# Editing a minibinder against a tail assembly chaperone

Our target is a tail assembly chaperone from Micrococcaceae: MADAIKVTDSTKIPAGAKKPQDRKKKVVVEDGYRVLELRGVELRIREELFDDFELLDELSYVDENPGYSGRLLRRMVGQLKYNELIEKIRDEETGRVSIEAGAQLLADLLEAATPN

And here is the 88-residue minibinder we start with: SSRRARRRRAEAAMLYRMAFVPFRLKYRILARENGDAEAERQVEALTPENFYAAFDGAPERFAPIRESLRPKLERVRELLEEARREAA

Predicted structure:
Amino acid sequence: MADAIKVTDSTKIPAGAKKPQDRKKKVVVEDGYRVLELRGVELRIREELFDDFELLDELSYVDENPGYSGRLLRRMVGQLKYNELIEKIRDEETGRVSIEAGAQLLADLLEAATPN
Amino acid sequence: SSRRARRRRAEAAMLYRMAFVPFRLKYRILARENGDAEAERQVEALTPENFYAAFDGAPERFAPIRESLRPKLERVRELLEEARREAA
Repeated sequence: MADAIKVTDSTKIPAGAKKPQDRKKKVVVEDGYRVLELRGVELRIREELFDDFELLDELSYVDENPGYSGRLLRRMVGQLKYNELIEKIRDEETGRVSIEAGAQLLADLLEAATPN
Repeated sequence: SSRRARRRRAEAAMLYRMAFVPFRLKYRILARENGDAEAERQVEALTPENFYAAFDGAPERFAPIRESLRPKLERVRELLEEARREAA
């Protein structure tokens, strides 16, 4: 069963006839990279990652183990950009990055990296 | 060709997971912010397998999350239809 999204009434994927409300798309493809901005940081993500079994596998791990969020982020954006993003979400009062803030960062990255 | 069909299905699987993970994360965050214990129970029951059904049944207060992901789910459906045609 390679198609894990199917068996029930998947023909009911929300009706495609209505165009969803789109604000804008910021994903630009340049020389094999998806270029986007998150938290004021410019990111370049290799297109090959979206056909990468290890990325798919890590996505499953993050769902069950939030501690893997940093590993997935670093795979997608690299160590230097990861460090920049982490400083953008650090709580100014505590000096820490909460687990929830890291999860929100990952969710925003995944949403921004896939065009609508 | 079966190779093209497999590629389309692999693309669909990746996009589906990339839609599911942020949906569940944002749903959990919103439920906790509102102190909505019922919504928290709902999010803990979400799986990749029941995601489509839960997507349509989500309360209207979660509509912004639902609508932001709808184009990705429509693209998943398109990829699967392409795979079916290419397998023929």

Let's look at the site. The binder's first helix lies across a hydrophobic patch formed by target F50, L55, L56, L59, A107 and L110. Around that patch sit the target's acidic D63, E100, D108 and E111. Binder helices 3 and 4 add contacts near the ends of the target chain.

Every structure and binding outcome here is a computer prediction, with nothing measured.

## 1. Mutant L25V

The L25V variant is predicted to bind the target better. On helix 1, leucine rests against target A107, while the shorter valine meets both A103 and A107. The binder shifts, bringing its M18 against target L59 and breaking its R24 salt bridge to target D63. A smaller side chain may let the helix settle over those alanines. We carry L25V forward.

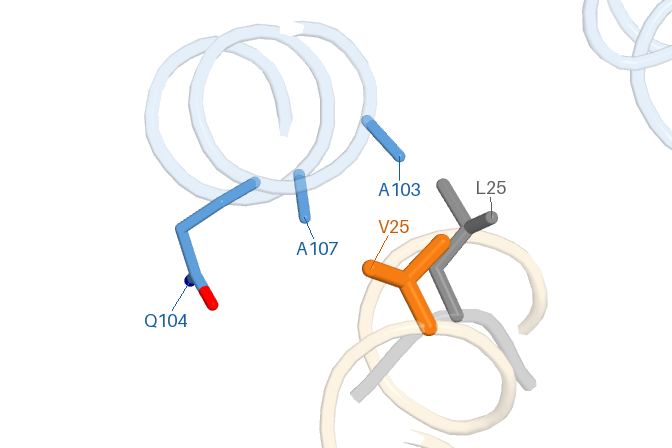
L25V beside target A103, Q104 and A107, with the old side chain gray, the new one orange and target residues blue. These views use one predicted model apiece and draw its polar contacts as dashes; the discussion ignores those that don't recur across predictions.

## 2. Mutant M18W

Next comes M18W: a large predicted regression from the best design so far. This helix 1 methionine nestles among target F50, L59, L110 and T114. Tryptophan keeps those partners and adds L55, but the binder moves, and its M14, L15 and F20 lose target L55, T114 and D63, respectively. The rigid ring probably crowds its neighbors off the surface.

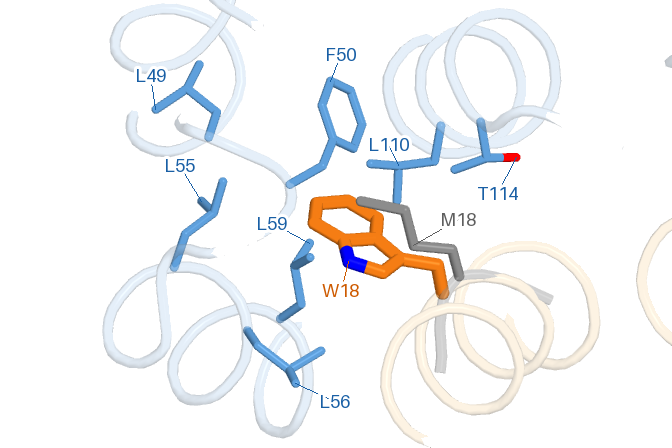
M18W among target F50, L55, L59, L110 and T114, with the old binder laid onto the new pose.

## 3. Mutant E67D

Predicted affinity following E67D turns out essentially unchanged. Glutamate on helix 4 touches target K19, whereas the shorter aspartate finds no lasting partner. Binder R24 also loses its hydrogen bond to the backbone of target D63. Apparently neither contact matters much, and we stay with E67.

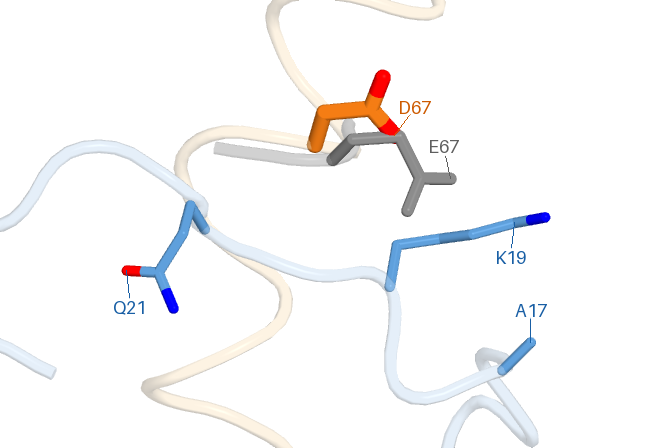
E67D near target A17, K19 and Q21.

## 4. Mutant V21I

Introduce V21I and what you get is no real shift in modelled binding. Valine on helix 1 touches target L110, and isoleucine reaches L59 as well. Meanwhile, binder R17 slips away from target L56, so the gain and loss may cancel. We keep valine.

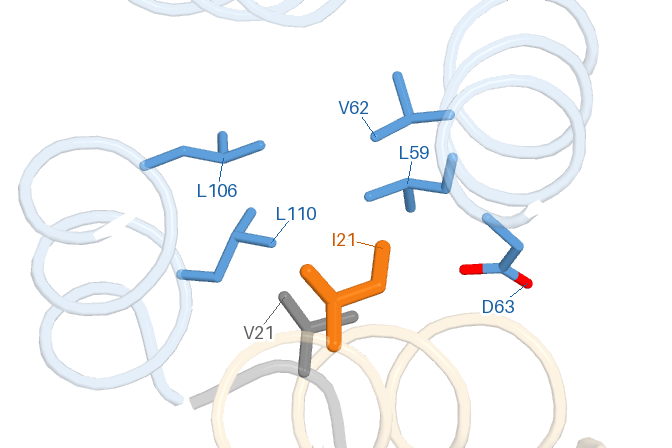
V21I beside target L59, V62, D63, L106 and L110.

## 5. Mutant K26G

Set against the target, variant K26G shows a large loss in predicted affinity. Lysine on helix 1 forms salt bridges with target D108 and E111. With glycine, the binder cannot be placed reliably, so we have no new contacts to read. Glycine removes the positive charge and tends to loosen helices, and either could be responsible.

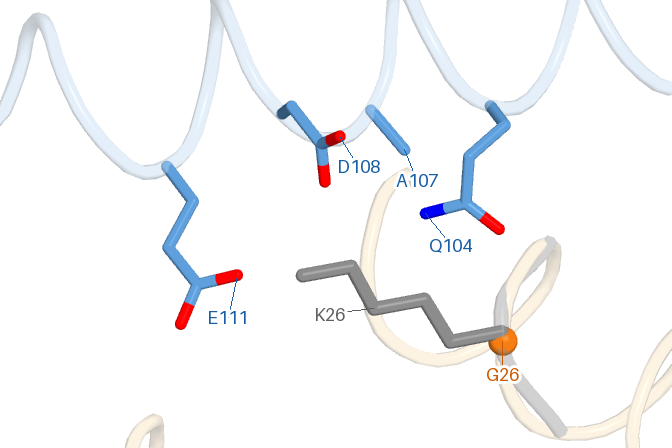
K26G laid onto the earlier design's pose, near target Q104, A107, D108 and E111.

## 6. Mutant P22E

After P22E, computed affinity for the target is reduced. Proline on helix 1 sits against target A107 and L110. Glutamate gives up both and lies against target E111, putting like charges together. Binder M18, K26 and S68 also lose their respective contacts with target T114, D108 and E111. Repulsion and lost hydrophobic packing are both plausible causes.

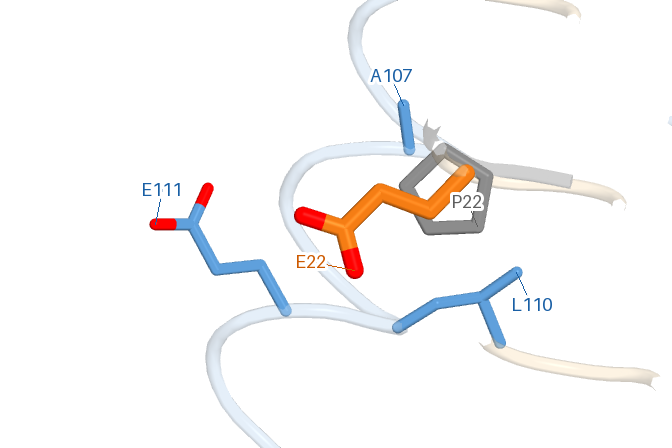
P22E beside target A107, L110 and E111.

## 7. Mutant Y52F

The Y52F variant is expected to bind about as well as the best design so far. In that design, this helix 3 tyrosine has no persistent target contact, and phenylalanine makes none either. The hydroxyl seems to matter little here, and we leave the edit behind.

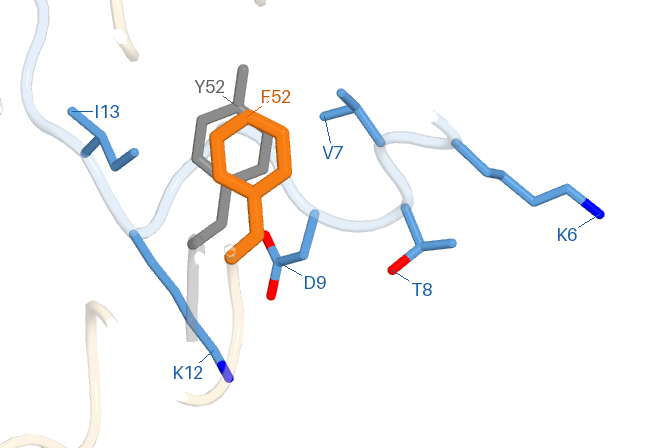
Y52F near target V7, T8, K12 and I13.

## 8. Mutant M18Q

For M18Q, the prediction is a steep regression from the best design so far. Glutamine is close to methionine in size, but offers a polar amide where methionine meets target F50, L59, L110 and T114. No dependable bound arrangement emerges. The likely cost is burying an amide in largely oily surroundings.

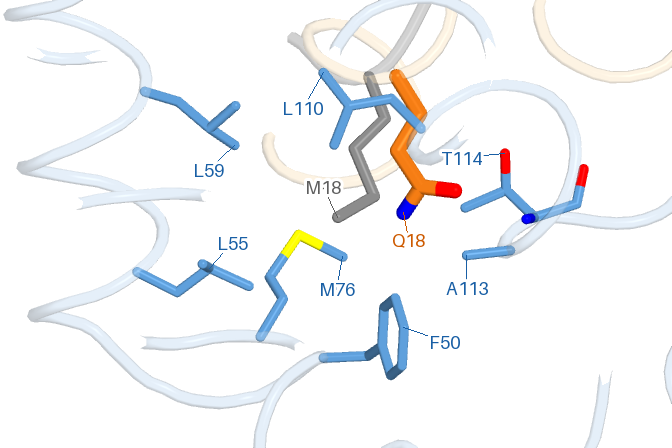
M18Q laid onto the earlier design's pose, among target F50, L55, L59, L110 and T114.

## 9. Mutant L80F

Modelled affinity following L80F comes out about the same. Neither leucine nor phenylalanine holds a contact with the target from this spot on helix 4, so the ring presumably has nothing to grip. Leucine stays.

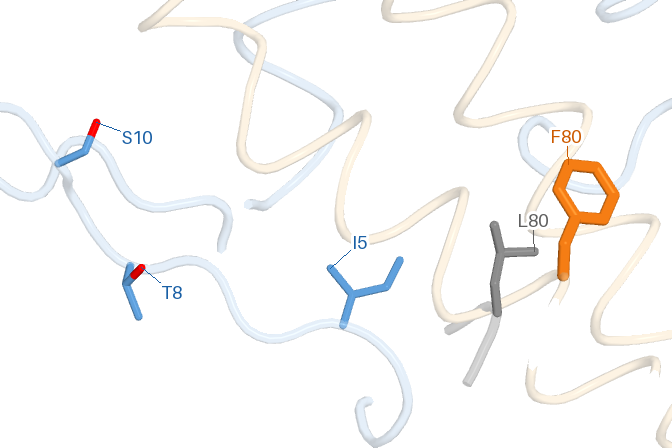
L80F with target I5, T8 and S10.

## 10. Mutant R9Y

Bring in R9Y and you see predicted binding hold level. Arginine, early in helix 1, has no regular target partner, and tyrosine only grazes target M1. Such a light touch appears to add little, so we retain arginine.

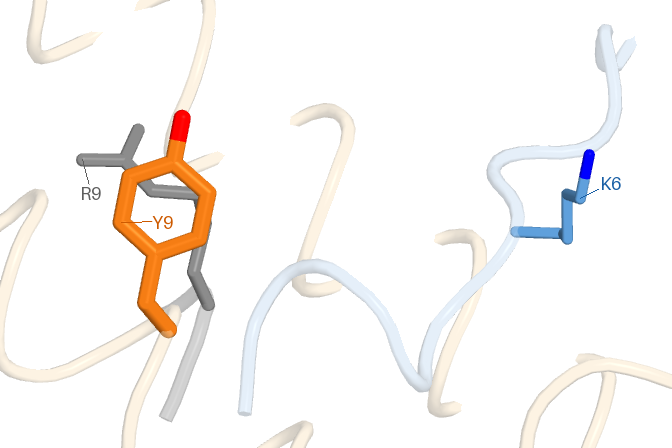
R9Y with target K6.

## 11. Mutant P48Y

Variant P48Y brings no appreciable change in computed affinity. Proline on helix 3 makes no sustained target contact. Tyrosine brushes target L59, S60 and D63, while binder M18 loses its hold on L59. That may be an even trade, and we do not take it up.

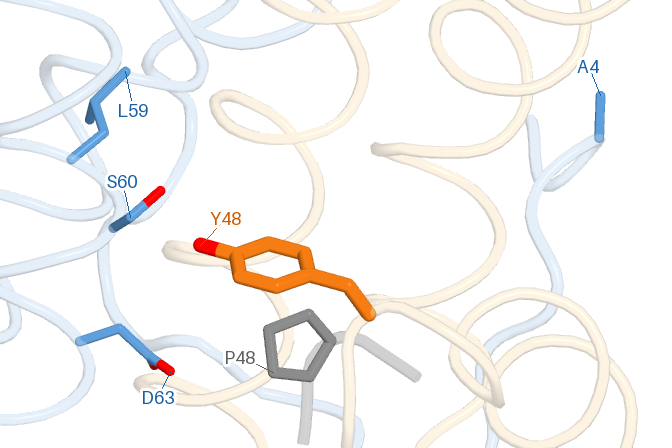
P48Y near target A4, L59, S60 and D63.

## 12. Mutant I29N

Predicted affinity for the target drops after I29N. Isoleucine on helix 1 lies against target E100 and Q104. Asparagine exchanges that packing for a hydrogen bond to Q104, which binder V25 now touches too. But binder K26 loses its salt bridge to target D108, and binder K72 its packing against target E111. Even polar side chains offer carbon to pack against, and the hydrogen bond seems a poor replacement.

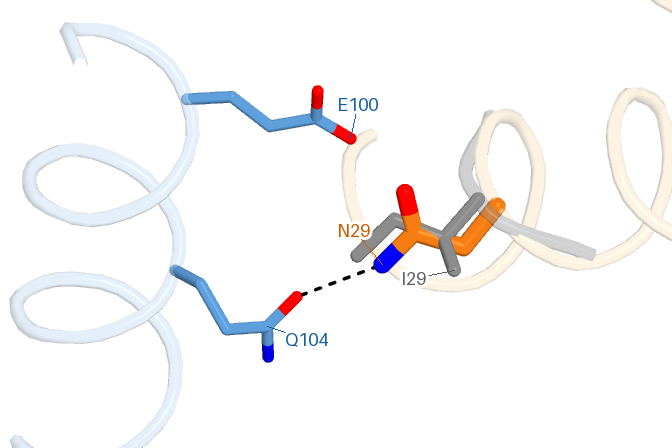
I29N beside target E100 and Q104, with the old binder laid onto the new pose.

## 13. Mutant R17H

The R17H variant is modelled to bind about equally well. Histidine preserves this helix 1 position's packing against target L56, L59 and S60, but lacks arginine's salt bridge to target D63. Binder K72 also stops packing against target E111. The bridge looks dispensable, though with nothing gained, the best design so far still carries only L25V.

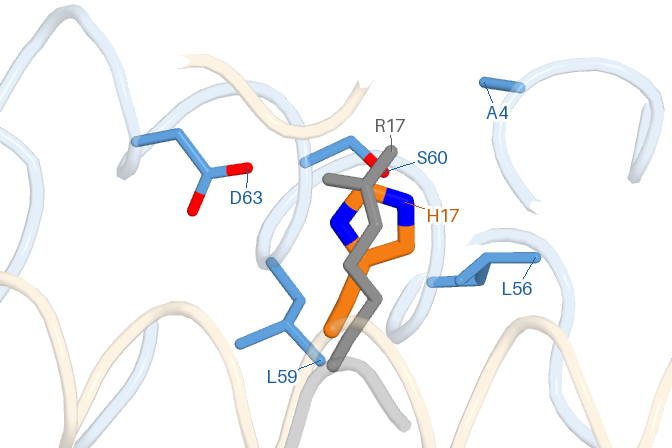
R17H beside target L56, L59, S60 and D63.

## 14. Mutant R84Q

On to R84Q: no predicted change to speak of from the best design so far. Near the end of helix 4, neither arginine nor glutamine engages the target consistently, which may be why removing the charge does so little. We keep arginine.

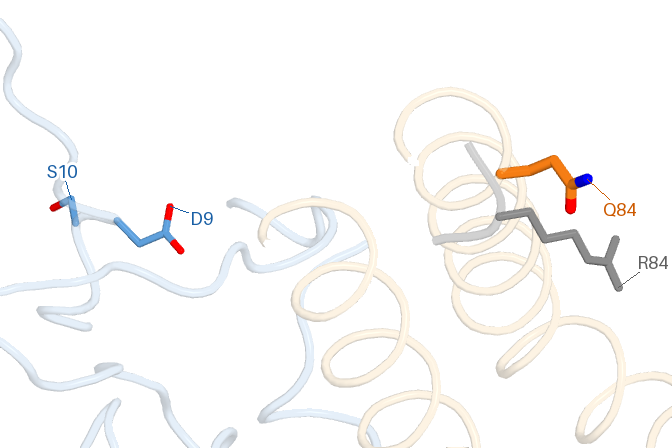
R84Q near target D9 and S10.

## 15. Mutant E33R

Predicted affinity following E33R turns out higher. Glutamate on helix 1 puts a negative charge close to target E100, and arginine turns that encounter into a salt bridge. As the binder shifts, its R24 also regains the bridge to target D63. Replacing repulsion with attraction is the likely explanation, and E33R joins L25V.

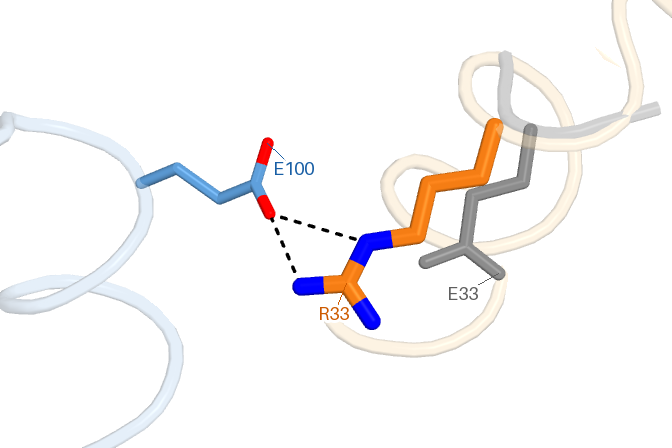
E33R beside target E100.

## 16. Mutant P22I

Introduce P22I and what you get is a large improvement in predicted binding. Isoleucine keeps proline's contacts with target A107 and L110 and extends to E111. In the shifted complex, binder K72 gains a hydrogen bond to the backbone of target P115, while binder L69 leaves target E111.

Removing proline may steady helix 1, but glutamate removes it too and fares worse, albeit before E33R. So the hydrophobic side chain probably matters. We keep P22I.

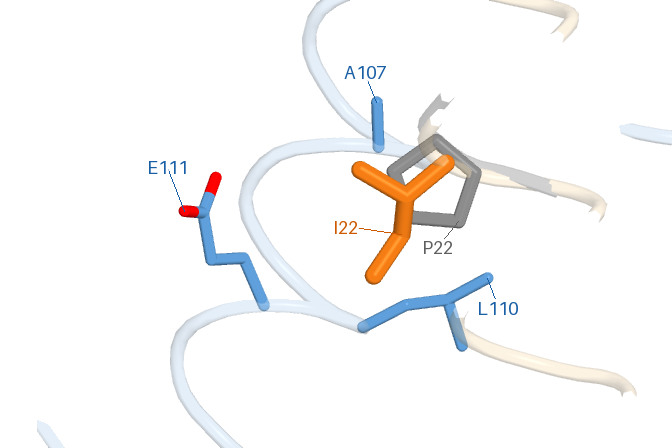
P22I beside target A107, L110 and E111, with the old binder laid onto the new pose.

## What this target wants

The best design overall is P22I+L25V+E33R. Its interface is modelled with confidence, and it is predicted to bind far better than our starting design.

Here is its sequence: SSRRARRRRAEAAMLYRMAFVIFRVKYRILARRNGDAEAERQVEALTPENFYAAFDGAPERFAPIRESLRPKLERVRELLEEARREAA

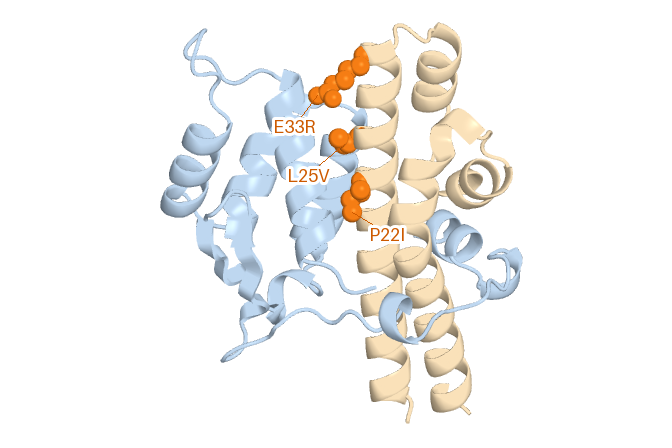
The whole final complex, target pale blue and binder pale orange, with the side chains from P22I+L25V+E33R as orange spheres.

So what do the predictions favor? First, a helix with a well-fitted hydrophobic face. Binder M14, M18 and V21 cover the patch around target F50, L59 and L110, with flexible methionine preferred at 18. Further along, the binder does best with isoleucine at 22, compact valine at 25 over the target's alanines, and isoleucine at 29.

Second, they favor positive charge at the acidic rim, with binder K26 facing target E111 and binder R33 facing target E100. Salt bridges to target D63 seem less important. On helix 4, binder K72 hydrogen-bonds to the target's C-terminal end, although no edit tests it directly.

Finally, they argue against a bulky ring or polar amide at binder position 18, an acid at 22 or 33, glycine at 26 and asparagine at 29. The edits tried on helices 3 and 4 make little difference. The predicted gains come from matching size, hydrophobicity and charge along helix 1.